# Nanobody variants against a putative iron binding protein of the HesB_IscA_SufA family

Target, from Methanosarcina (possibly one domain of the protein): MIEVTEKAAVELKTLLEQEGKPGLALRVFVAGVACSGVQYGLALDDEVKEDDVTVESNGIKLVMAKDIEKSFSEGNIDYVEDENGKGFMIRNLGAGGGCGTCGGGCH

Starting nanobody, numbered sequentially along the chain: QVQLVESGGGSVQAGGSLRLSCAASGSTSDLGVMGWFRQAPGKEREGVAALRVDGGTTYYANSVKGRFTVSLDNAKNTVYLQMNSLKPEDTALYYCAASGRRPVNLFEAFLYDYWGQGTQVTVSA

All structures and outcomes here were computed, and none was measured in an assay.

## CDR3 flanks and CDR2

R101->Y + L111->E was expected to bind the target more weakly than the starting design, which served as the current lead. Both CDR3 residues had rested against target F29. Y101 kept that contact, added target A43 and removed a positive charge near target R27. E111, however, only grazed F29, and binder F110 lost target Q39. A carboxylate may have been a poor substitute for leucine beside an aromatic ring.

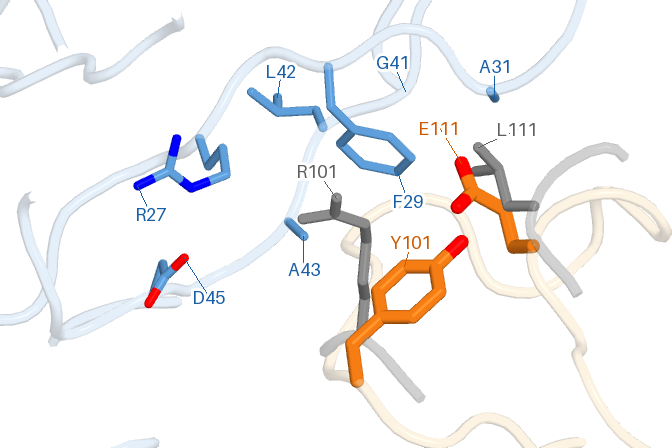
R101->Y + L111->E near target R27, F29 and A43, with old side chains in gray, new ones in orange and target residues in blue. Dashes in these pictures mark polar contacts in a single prediction; the discussion ignores those that don't recur across predictions.

In the model, D54->R + R101->Y + L111->E appeared to leave the binder worse at binding. In CDR2, D54 had formed a salt bridge with target K21, whereas R54 merely brushed target E19. Binder R52 lost its salt bridge to E19, which binder R102 took up. E111 found a hydrogen bond to the backbone of target L42 but no longer covered F29.

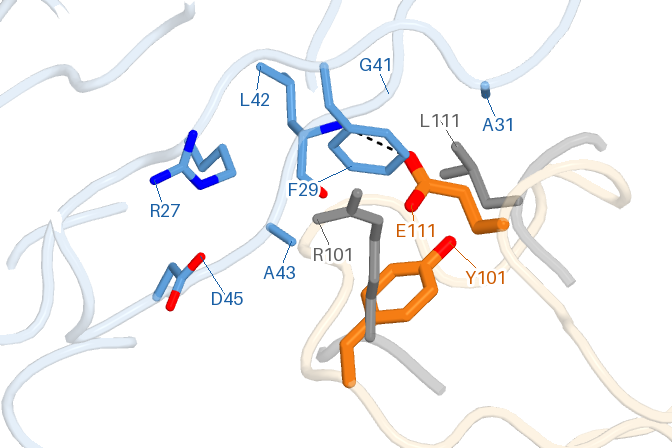
R101->Y + L111->E beside target F29, L42 and A43.

With D54->R + R101->Y, predicted binding weakened. Y101 still lay against target F29, but R54 put a positive charge beside target K21, turning an attraction into a likely repulsion. Since L111 was intact, the glutamate there could not be the only possible liability in these variants.

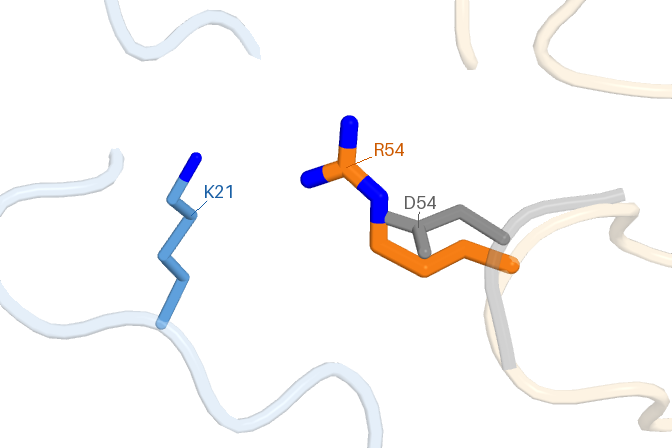
D54->R next to target K21.

Under G55->R + R101->Y + L111->E, the modelled interface became much weaker, and the binder could not be placed reliably. This differed from the first variant only by G55->R in CDR2, so the arginine deepened the loss in this background. G55 had made no steady target contact, and the contacts did not explain why.

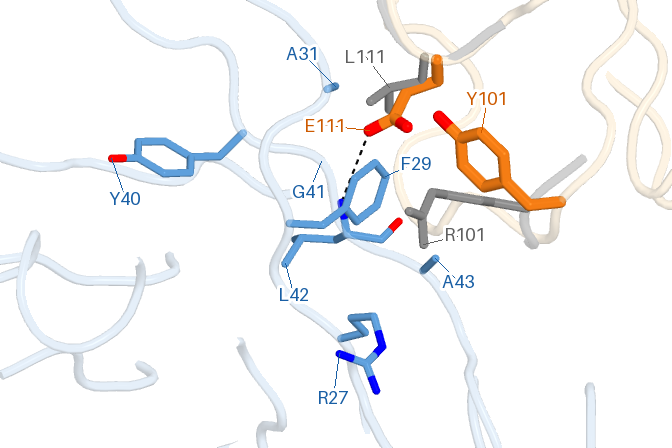
R101->Y + L111->E with target F29, G41 and L42 nearby.

## CDR3 and the target's strands

In terms of predicted binding, P103->V + F110->N was a large step backward from the current lead. V103, like the proline, only skimmed target L42 and A43. F110 had covered target A31 and Q39, but the smaller, polar N110 reached only A31. Binder N105 also lost both its side-on contact and its hydrogen bond with target F88. Removing the ring may have loosened the loop's seating on the strands.

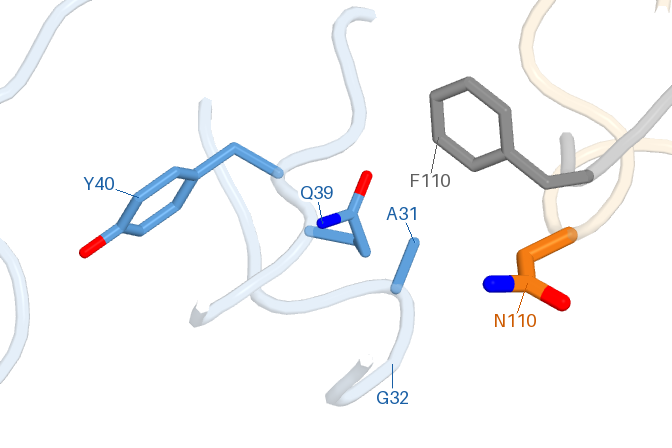
F110->N near target A31 and Q39.

One would expect Y59->R + R101->Y + F110->L to bind far more weakly than the current lead. In CDR2, R59 traded a faint approach to target L15 and Q18 for an equally faint one to target N84, G85 and K86. Y101 had no lasting contact, L110 kept target A31 but not Q39, and binder V104 lost L15. Hydrophobicity alone did not seem to replace the reach of the ring at 110.

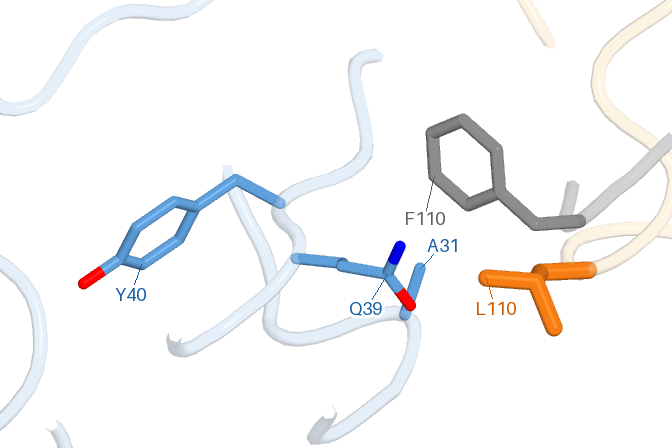
F110->L facing target A31, Q39 and Y40.

R101->L + P103->K + V104->Y appeared to leave the binder much worse at binding in the model, with no dependable docked position. V104 had nestled among target L15, L42 and F88 while hydrogen bonding to L42, backbone to backbone. Tyrosine may have been too large for that hydrophobic site, although the other replacements could also have contributed.

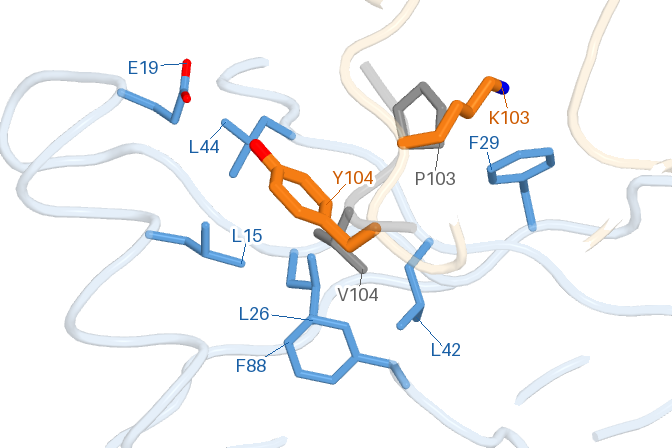
V104->Y + P103->K among target L15, F29, L42 and F88.

With R101->Y + P103->R + F110->L, computed binding fell sharply and the complex became uncertain. The variant removed the ring that had touched target A31 and Q39 and introduced a long, charged side chain where proline had sat near target L42 and A43. Either could have disturbed CDR3.

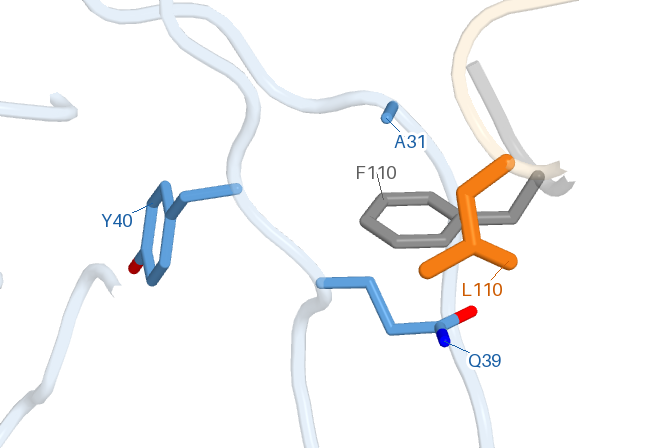
F110->L near target A31 and Q39, with the variant laid onto the earlier design's pose.

## CDR2 and the middle of CDR3

Under R52->Y + V104->Y, the predicted interface became far weaker, and no binding arrangement could be trusted. In CDR2, R52 had lain against target E19 and formed a salt bridge that tyrosine could not reproduce. The variant also put a bulky ring in the valine's site between target L15, L42 and F88.

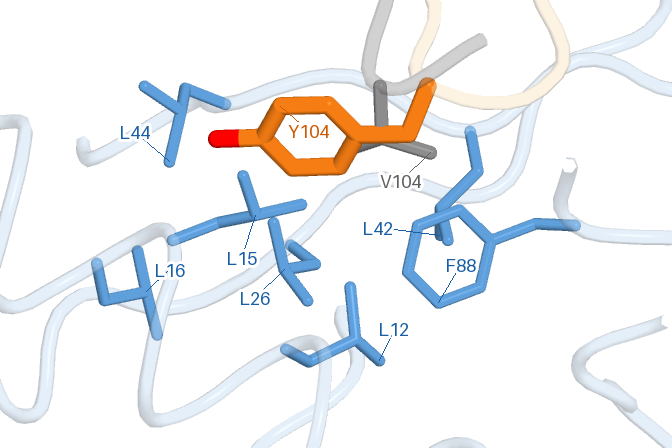
V104->Y surrounded by target L15, L42 and F88.

For modelled binding, R102->Y + L111->Y was a major setback, leaving the binder's placement unresolved. R102 had touched target L44, hydrogen bonded to it through the backbone and formed a salt bridge with target D46. Tyrosine removed the charge needed for that bridge, along with a possible repulsion from target K21. The other tyrosine added bulk where L111 had met target F29.

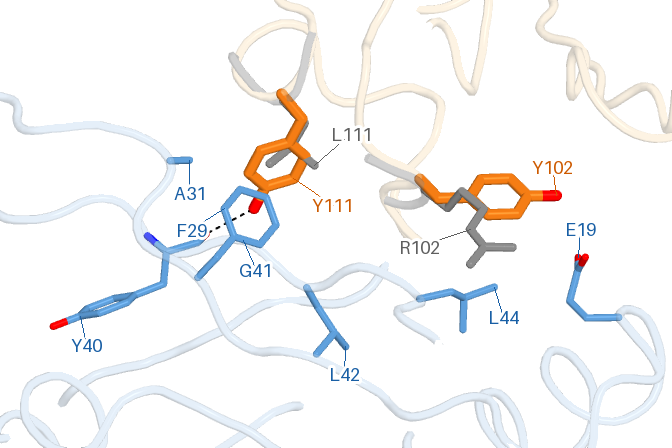
R102->Y + L111->Y near target E19, F29 and L44.

R52->E + P103->M was expected to bind much more weakly than the current lead, and it gave no credible complex. Glutamate reversed the charge that had paired with target E19, a plausible source of repulsion. The effect of methionine at 103, where proline had hardly engaged target L42 and A43, could not be separated from this.

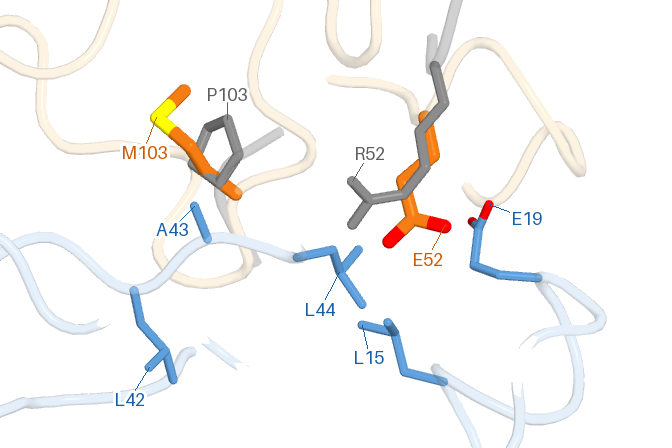
R52->E + P103->M near target E19, L42 and A43.

In the model, R102->N + P103->M + V104->R seemed to make the binder far poorer at binding, and its position was in doubt. Asparagine lacked the charge that R102 had offered target D46. Arginine at 104 brought a charge to the nonpolar site formed by target L15, L42 and F88, where burial would probably be costly.

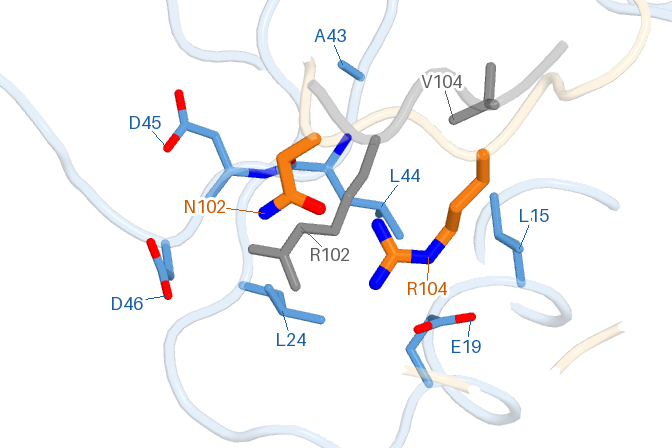
V104->R + R102->N near target L15, L44 and D46, with the variant laid onto the earlier design's pose.

## CDR1 and the middle of CDR3

With V33->T + P103->L, predicted binding improved, and this variant became the current lead. Position 33 in CDR1 made no steady target contact before or after. L103 reached target F29, which the proline had not, setting a nonpolar side chain against the ring. Elsewhere, binder R52 met target L44, and framework N62 gained a backbone hydrogen bond with target N84 and a contact with target G85. Binder N105 lost its hydrogen bond to target F88. Leucine offered the more direct explanation, but neither replacement was tried alone.

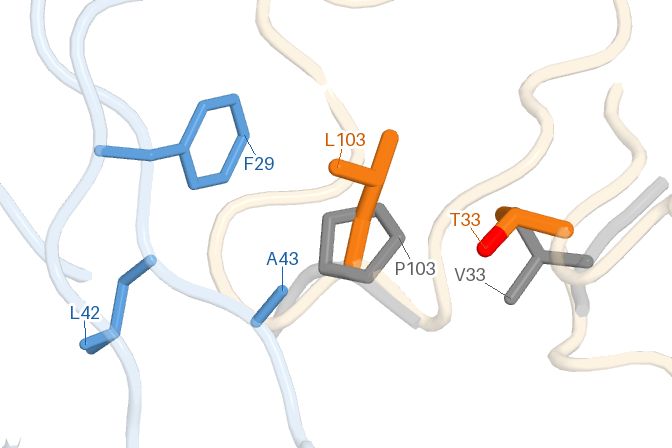
P103->L + V33->T with target F29, L42 and A43.

Under R101->I + V104->T, the computed interface became much weaker than that of the new lead, with no reliable placement. In that lead, R101 touched target F29 and A43, and V104 sat among target L15, L42, A43, L44 and F88. Threonine is about the size of valine, so its hydroxyl may have been unwelcome there, though the shorter side chain at 101 could also have been responsible.

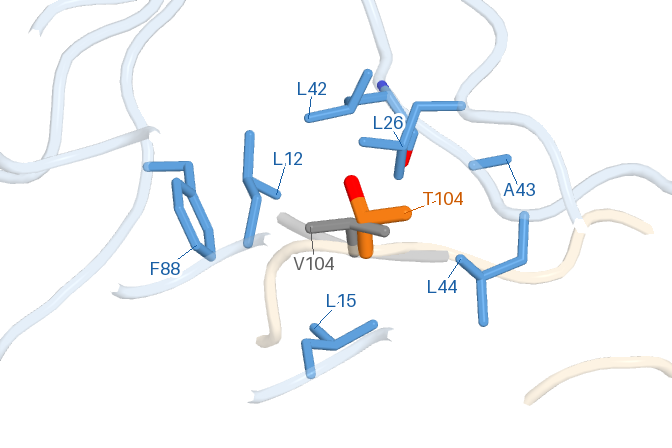
V104->T among target L15, L42, L44 and F88, with the variant laid onto the earlier design's pose.

In predicted binding, L103->V + V104->W fell far behind the current lead, and the model could not settle on a complex. Valine shortened the side chain that had reached target F29. Tryptophan probably overfilled the space that V104 had occupied between the target's helix at L15 and its strand at L42.

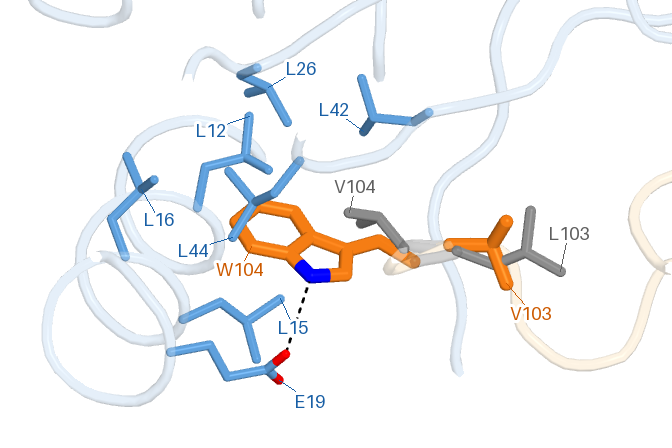
V104->W + L103->V beside target L15, L42 and L44.

## CDR2 and the target's helix

One would expect D54->R + G55->R + T57->R to bind about as tightly as the current lead, which was retained. In that lead, D54 lay near the like charge of target E19, while R54 had no steady partner. Positions 55 and 57 had only grazed the helix. Now R55 rested against E19 and hydrogen bonded to its backbone, and R57 hydrogen bonded to target Q18. These polar contacts may have offered little advantage over contact with water. G55->R was tolerated here, so its earlier cost seemed to depend on the background.

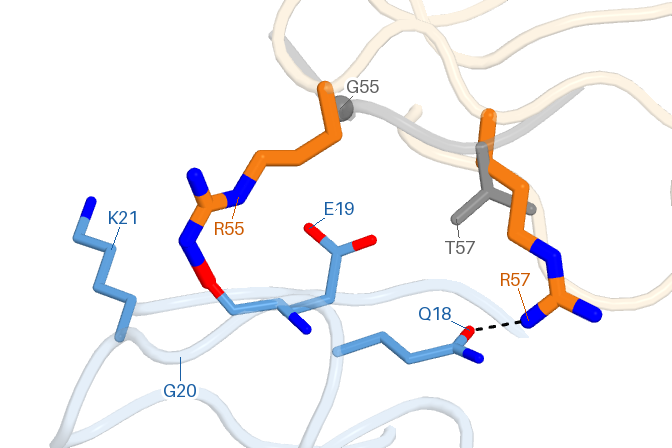
T57->R + G55->R near target Q18 and E19.

## CDR3 along the strands, with CDR2

R101->K + V104->R + F110->L appeared to leave the binder much worse at binding in the model, without a trustworthy docking. Lysine preserved the charge near target R27. Arginine again replaced the valine in the hydrophobic site around target L42 and F88, and leucine removed the ring beside target A31 and Q39. Both replacements had appeared in earlier variants with large predicted losses.

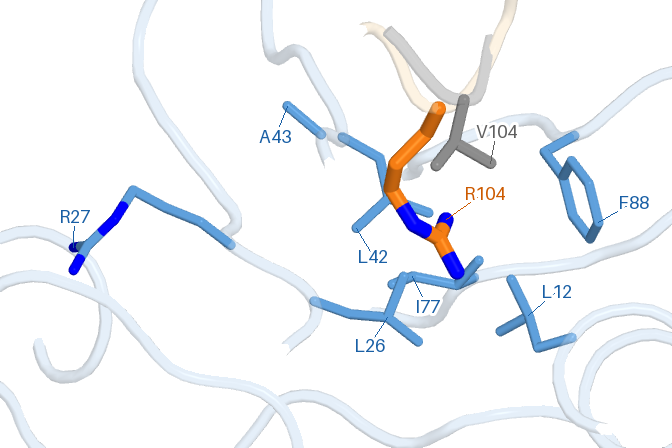
V104->R near target L26, L42 and F88, with the variant laid onto the earlier design's pose.

With T57->S + N105->M + F110->Y, predicted binding improved, and the variant became the current lead. T57 had only brushed target Q18, whereas S57 hydrogen bonded to target E19. N105 had touched target F88 and hydrogen bonded to the backbone of target L42. M105 gave up that bond but spread across target G41, L42, F88 and I90, a nonpolar patch suited to a flexible, hydrophobic side chain. Y110 kept target A31 and Q39, added contact with target Y40 and hydrogen bonded to its backbone. Each replacement gained contacts, so none could be credited alone.

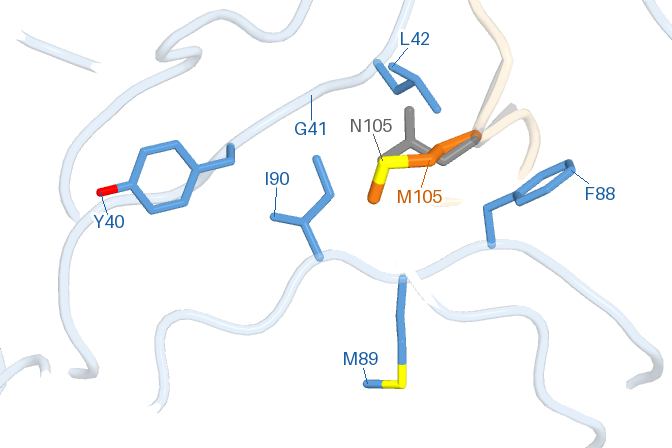
N105->M against target G41, L42, F88 and I90.

## The resulting interface

The best design carried V33->T + T57->S + P103->L + N105->M + F110->Y. It was predicted to bind far better than the starting nanobody, with a confidently modelled interface.

Final sequence: QVQLVESGGGSVQAGGSLRLSCAASGSTSDLGTMGWFRQAPGKEREGVAALRVDGGSTYYANSVKGRFTVSLDNAKNTVYLQMNSLKPEDTALYYCAASGRRLVMLFEAYLYDYWGQGTQVTVSA

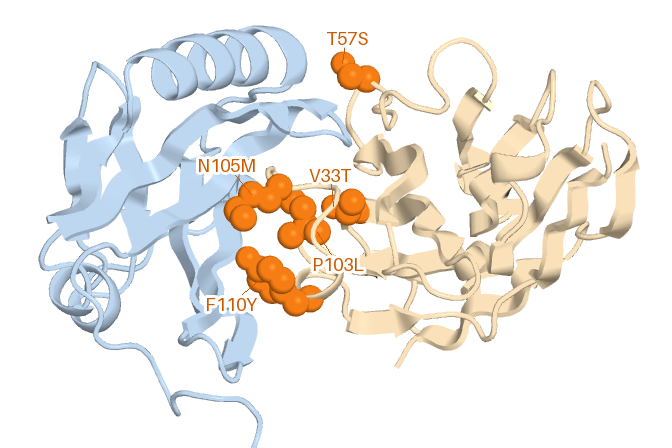
The whole final complex, with the target in pale blue, the binder in pale orange and side chains that differ from the start as orange spheres.

The predictions favored a CDR3 lying along the target's strands, with backbone hydrogen bonds from binder R102 to target L44 and from binder V104 to target L42. Position 104 appeared to need a compact, nonpolar side chain between target L15, L42 and F88. Every variant with tyrosine, tryptophan, threonine or arginine there lost heavily, although each also carried other replacements.

Around this core, the predictions favored leucine at binder 103 and 111 against target F29, methionine at 105 toward target F88 and I90, and an aromatic ring at 110 over target A31 and Q39. Tyrosine at 110 also reached the backbone of target Y40.

At the edges, they favored arginine at binder 52 and 102, paired with target E19 and D46. Binder S57 and Y59 added hydrogen bonds to E19, and framework N62 met target N84 and G85. Binder R101 was worth keeping against target F29 and A43 despite nearby target R27, since no variant that replaced it improved.

The changes to avoid, by these predictions, were bulk or polarity at 104, loss of the ring at 110, charge at 103 or 111, and removal of the arginines at 52 and 102. Extra arginines in CDR2 brought no predicted gain.